# A nanobody against the lipoyl-binding domain of a Rickettsia felis succinyltransferase

The target was the lipoyl-binding domain of the dihydrolipoyllysine-residue succinyltransferase component of the 2-oxoglutarate dehydrogenase complex from Rickettsia felis. The binding site lay along an exposed strand and its neighbouring loops, and the binder was a 114-residue nanobody, numbered sequentially rather than by an antibody scheme. All structures and binding outcomes were computed, not measured.

Target sequence: SVKIIVPSLGESVTEATIAKWYKKEGDPVKTDELLLEIETEKVTLEVNAPCDGTIGKISKTDGANVAVGEEIGEIN

Starting nanobody: QVQLVESGGGLVQAGGSLRLSCAASGSLSSYSTMGWYRQAPGKQRELVAAIISYEFKAYADSVKGRFTLSRDNAKNTVYLQMNSLKPEDTAVYYCNVKDLREYWGQGTQVTVSS

Predicted structure:
């Protein structure tokens, strides 16, 4: 499985919010398919599938605060 | 040993489009981050868009929906498609690559006239 981890966005960006998931647990996904968006004060991060698979556990949902390095979901 | 070659800048009327390209002349890891920053006179350099590995595309909120970043891994090249340009997009745009080391292009001027 592949874990989805919030990447470093810059030295001054320490918090972010899940804006919306476009997939739910159990959904099939293909490489490069948009999975979710994460927003900071000035930047939106689009998270795309790195591989084909199935959405596994979603650890953080719409509206949740997240930090750099935090697991937010996975692909099986 | 990585050199970055930027192209595609210039003068364009508001509402117009430009496509920037940045080719890297060396080997990059599959974990490299490639993207664009910009700096307007009197302002700090700011992120415009970046591809982090293959999983994440970051966009400044001021350009989201108007700019699209893409990466051609076979050519080690990133493209920034800039649509619906506004005068406030006027800046020097810098290609940036983060791998084991950080590399910057020389910058290309984008000027959007009203």
């Amino acid at each position: 499985s592949v874990k989805i981890i919030v990447p470093s966005l810059g030295e001054s960006v320490t918090e972010a919010t899940i804006a919306k998931w476009y997939k739910k647990e159990g959904d099939p996904v293909k490489t490069d398919e948009l999975l979710l968006e994460i927003e900071t004060e000035k930047v939106t991060l689009e998270v795309n599938a790195p591989c084909d698979g199935t959405i596994g556990k979603i650890s953080k949902t719409d509206g949740a605060n997240v930090a750099v390095g935090e697991e937010i979901g996975e692909i099986n | 040993q990585v050199q970055l070659v930027e192209s595609g800048g210039g003068l364009v009327q508001a509402g117009g489009s430009l496509r920037l390209s940045c080719a890297a002349s060396g080997s990059l890891s599959s974990y490299s981050t490639m993207g664009w920053y910009r700096q307007a006179p009197g302002k700090q350099r700011e992120l415009v868009a970046a591809i982090i590995s293959y999983e994440f595309k970051a966009y400044a909120d001021s350009v989201k929906g108007r700019f699209t970043l893409s990466r051609d891994n076979a050519k080690n090249t990133v493209y920034l498609q800039m649509n619906s340009l506004k005068p406030e997009d006027t800046a020097v745009y810098y290609c940036n690559v983060k791998d084991l080391r950080e590399y910057w292009g020389q910058g290309t001027q984008v000027t959007v006239s009203s």

In the starting model, binder residues E55, K57 and Y59 of CDR2 and D61 of the framework formed backbone hydrogen bonds with target N48, E46, T44 and K42, respectively, as paired strands do. Binder F56 rested against target P7, L45 and V47. Each mutant was compared with its parent sequence, the best design at that point.

## CDR2 along the target strand

The mutation I52→M reduced predicted target engagement. Binder I52 had grazed target P7, S8, L9 and L45, whereas methionine kept only a faint contact with P7. The branched isoleucine may have fitted this surface better than a flexible chain.

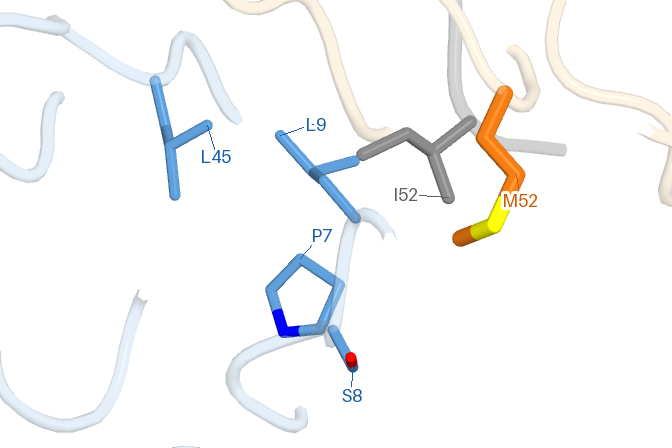
I52→M near target P7, S8, L9 and L45, with the old side chain gray, the new one orange and target residues blue. Here and below, any dashes link polar atoms that lie close in one sampled model; some don't hold up in repeat predictions, and the text doesn't count them.

The mutant carrying I52→T and A58→K was predicted to bind far less tightly than the parent sequence, and could not be placed reliably on the target. Binder A58 had lightly touched target V43, T44 and L45, where a long, charged lysine may not fit, although threonine could also have contributed.

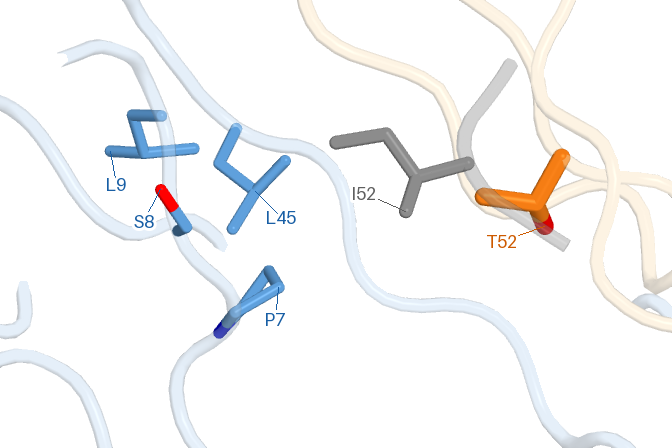
I52→T overlaid on the parent pose, near target P7, S8, L9 and L45.

With A58→Y alone, the modelled hold on the target was far looser. No dependable complex emerged, suggesting that the light contacts of alanine marked a space too tight for an aromatic ring.

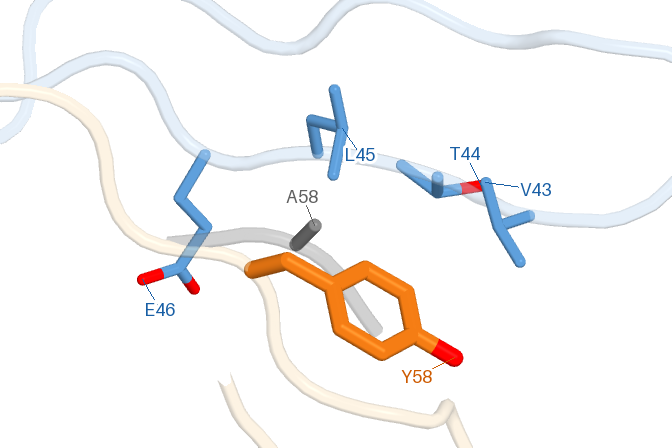
A58→Y beside target V43, T44, L45 and E46.

Once E55→D and A58→D were made, the binder was expected to grip far more loosely. Binder E55 had bonded to target N48 and leaned on P50, but the mutant's contacts were uncertain. Shortening that side chain or placing a charge beside target V43 and L45 might have been responsible.

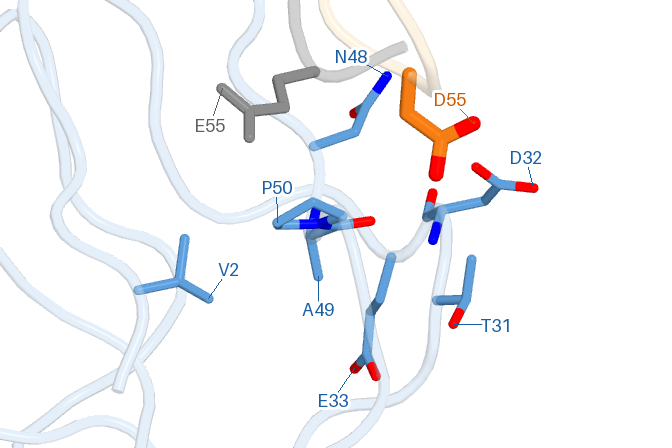
E55→D superimposed on the parent pose, near target D32, N48 and P50.

Introducing F56→H increased predicted affinity, and this mutant became the parent sequence. Histidine gave up contact with target L45, kept P7 and V47, and added a hydrogen bond to the N48 backbone. Binder I52 and A58 also settled against target L9. A ring able both to pack and to hydrogen-bond may have suited this setting.

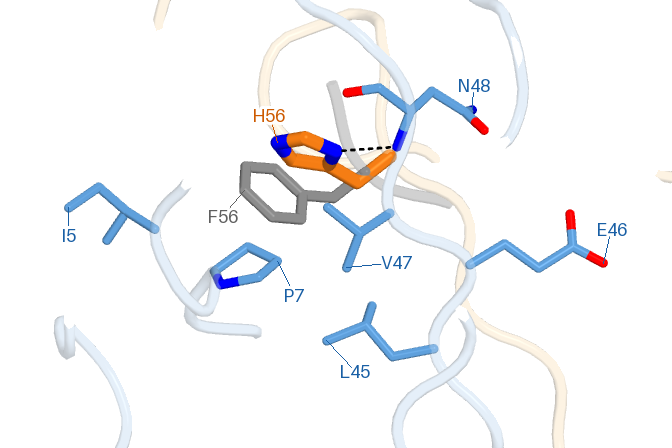
F56→H among target P7, L45, V47 and N48.

The combination of I52→R, E55→V and H56→R was classed as strongly affinity-reducing in the predictions. Binder I52 had contacted target P7 and L9, and binder H56 had covered P7 and V47. Long, charged arginines plausibly suited this nonpolar patch poorly, but without a reliable structure the loss could not be assigned.

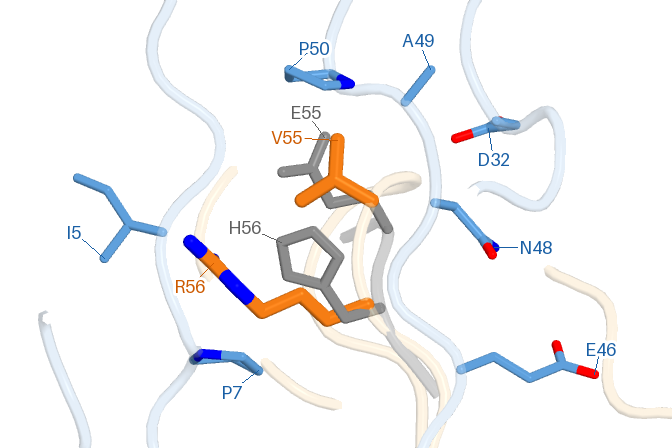
H56→R and E55→V near target P7, D32, N48 and P50.

## The middle of the paired strand

Together, E55→N, A58→D and Y59→F sharply reduced computed engagement and left the binding geometry unresolved. In the parent sequence, A58 lay against target L9 and Y59 against target E46. Burying aspartate beside leucine offered one explanation, though the mutations were not separated.

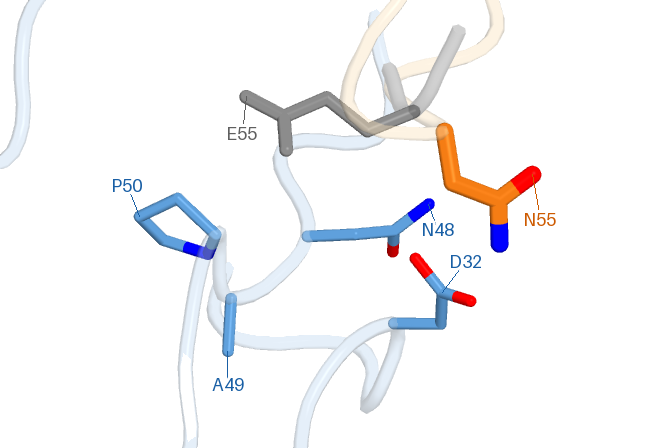
E55→N overlaid on the parent pose, beside target D32, N48, A49 and P50.

The K57→S and A58→L mutant was predicted to bind much less tightly, with no well-defined placement. Serine could in principle have kept the backbone bond from binder K57 to target E46, so the result hinted that even nonpolar bulk was unwelcome at position 58.

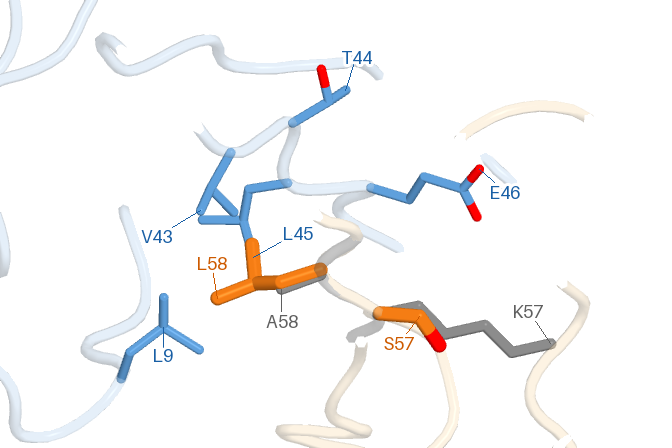
A58→L and K57→S on the parent pose, with target L9, V43, L45 and E46.

Judged against the parent sequence, the mutant with K57→R and A58→D had a far looser predicted hold. Its contacts could not be established. Because arginine preserved the charge near target E46, aspartate facing target L9 seemed the likelier cause.

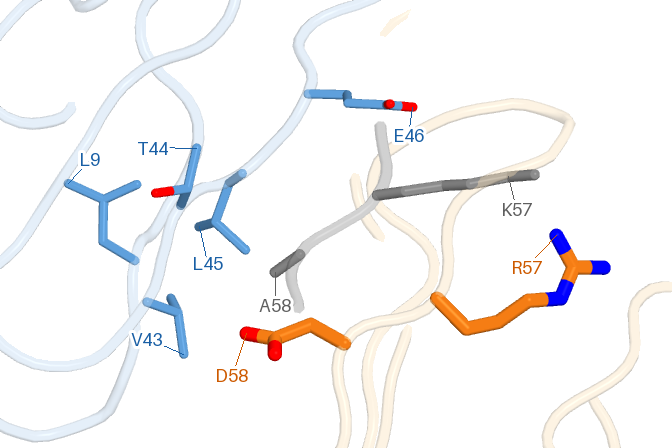
A58→D and K57→R near target L9, V43, L45 and E46.

After S53→L and Y59→L, the binder was expected to grip more tightly, and both mutations were carried forward. Position 53 made no stable target contact before or after. Binder L59 retained the backbone bond to target T44 but lost the tyrosine's contact with E46, against which binder K57 now packed. Binder E55 gained packing on target N48, while binder D61 approached the like-charged target E39. These mixed changes did not clearly explain the gain.

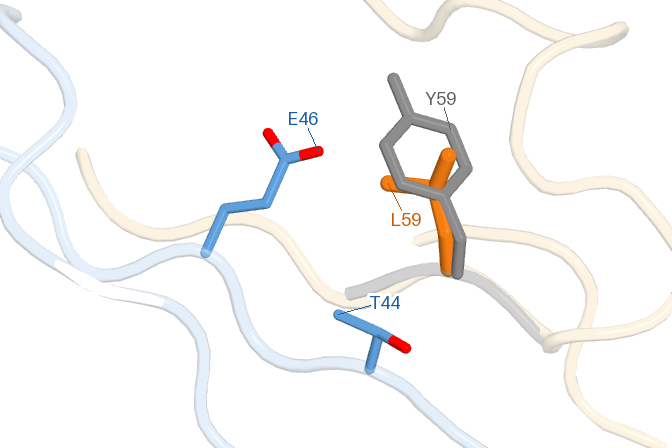
Y59→L beside target T44 and E46.

Introducing A58→E greatly decreased predicted affinity and yielded no trustworthy complex. This single mutation implicated position 58 directly, presumably because a larger, charged group could not replace the methyl against target L9.

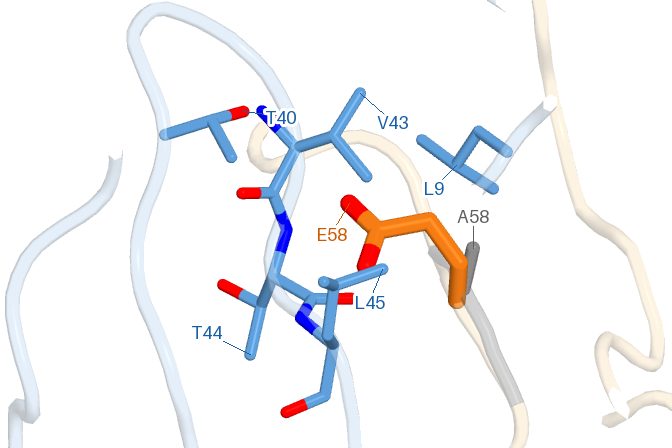
A58→E superimposed on the parent pose, near target L9, T40, V43 and L45.

The mutant combining H56→S, A58→T and L59→Y was predicted to be strongly affinity-reducing, and its orientation was uncertain. It removed the ring from target P7 and V47, added a branched side chain near target L9, and restored the earlier tyrosine. Any of these could have contributed.

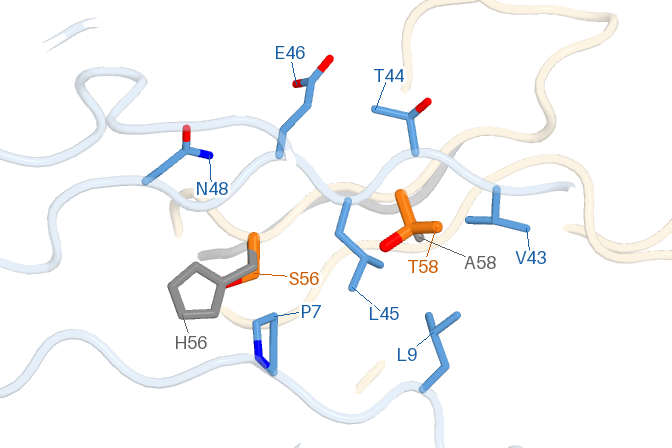
H56→S and A58→T on the parent pose, with target P7, L9, L45 and N48.

## The surface around target P7 and N48

The effect of H56→D was to reduce modelled engagement. Aspartate kept the contacts with target P7 and V47 and the hydrogen bond to the N48 backbone, so contacts alone did not explain the loss. Partly burying a charge may have been costly.

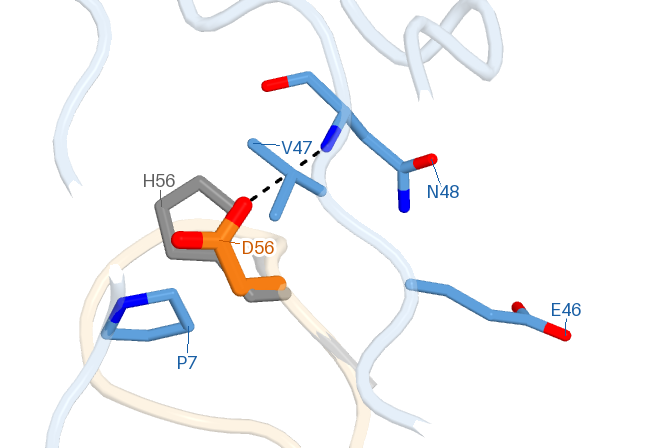
H56→D among target P7, E46, V47 and N48.

The mutant with E55→M, H56→F and L59→T was predicted to bind more tightly and became the parent sequence. Binder E55 had sat near the like-charged target D32; methionine instead lay against target I4 and P50 and paired its backbone with N48. Binder F56 lost the histidine's hydrogen bond but reached target I4 as well as P7 and V47, while binder T59 kept the backbone bond to T44. Charge relief and nonpolar packing may have outweighed the contacts lost between binder Y37 and target E11, and between binder L47 and target L9 and V43.

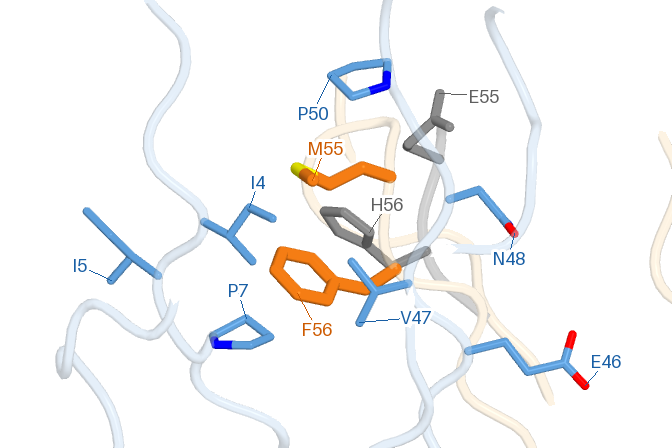
E55→M and H56→F near target I4, P7, V47, N48 and P50.

With I52→F, M55→Y and F56→D, the computed hold was far looser. Binder F52 contacted target S8 and L9 instead of P7, and binder Y55 lay on target D32 instead of I4 and P50. Binder D56 bonded to the target N48 backbone but also lost I4. Disruption of this nonpolar cluster probably mattered, although no mutation could be singled out.

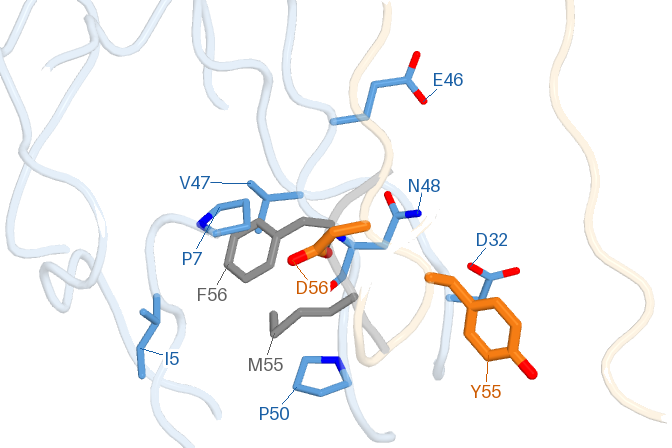
F56→D and M55→Y near target P7, D32, V47, N48 and P50.

Once M34→I, F56→H and T59→L were made, the predicted grip loosened. Binder position 34, in CDR1, had no persistent target contact in either form. Histidine regained its bond to target N48, but binder positions 55 and 56 both lost target I4, M55 lost its backbone pairing with N48, and binder I52 left target P7. The earlier benefit of histidine may therefore have depended on its neighbours, with phenylalanine the better partner for M55.

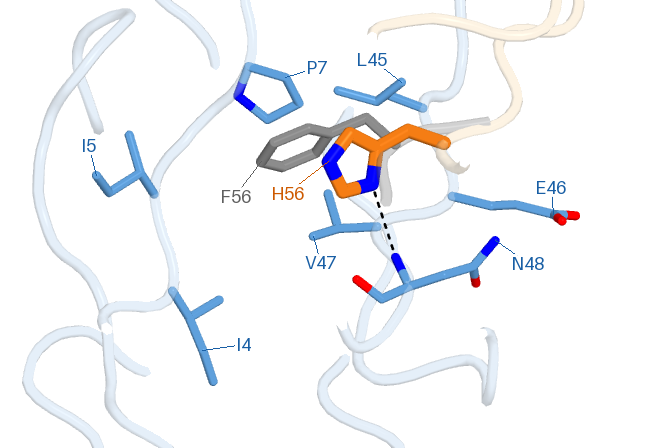
F56→H beside target I4, P7, V47 and N48.

## The interface as a whole

The best design arose from the E55→M, H56→F and L59→T mutant, and differed from the start by S53→L, E55→M and Y59→T. It was predicted to bind far better than the starting nanobody, with a confidently modelled interface.

Final sequence: QVQLVESGGGLVQAGGSLRLSCAASGSLSSYSTMGWYRQAPGKQRELVAAIILYMFKATADSVKGRFTLSRDNAKNTVYLQMNSLKPEDTAVYYCNVKDLREYWGQGTQVTVSS

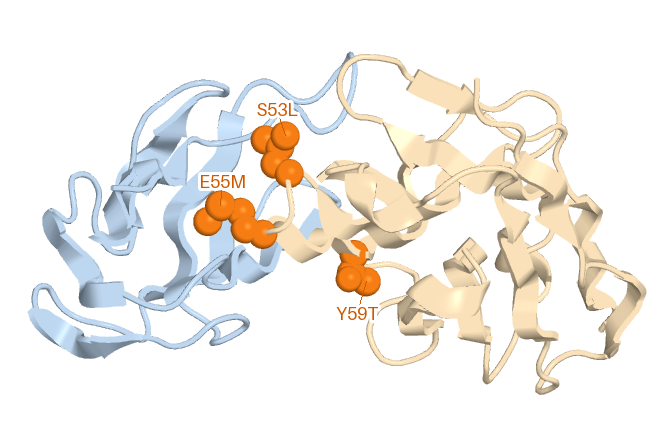
The final complex, with the target pale blue, the binder pale orange and side chains that differ from the start as orange spheres.

The predictions favored a binder whose positions 55, 57, 59 and 61 paired through the backbone with target N48, E46, T44 and K42. Tyrosine, leucine and threonine all supported that pairing at 59, and binder D61 added packing on target K42 and V43 and hydrogen bonding to T44. Beside the strand, the preferred side chains were nonpolar: isoleucine at 52, methionine at 55 and phenylalanine at 56, together covering target I4, P7, V47 and P50. Histidine was the preferred ring at 56 in the starting background, which carried E55.

The predictions disfavored charge at 56, and no replacement of I52 appeared in an improved design. Above all, they favored keeping alanine at 58: every mutant with a larger residue there fared far worse, including those in which tyrosine or glutamate was the only change.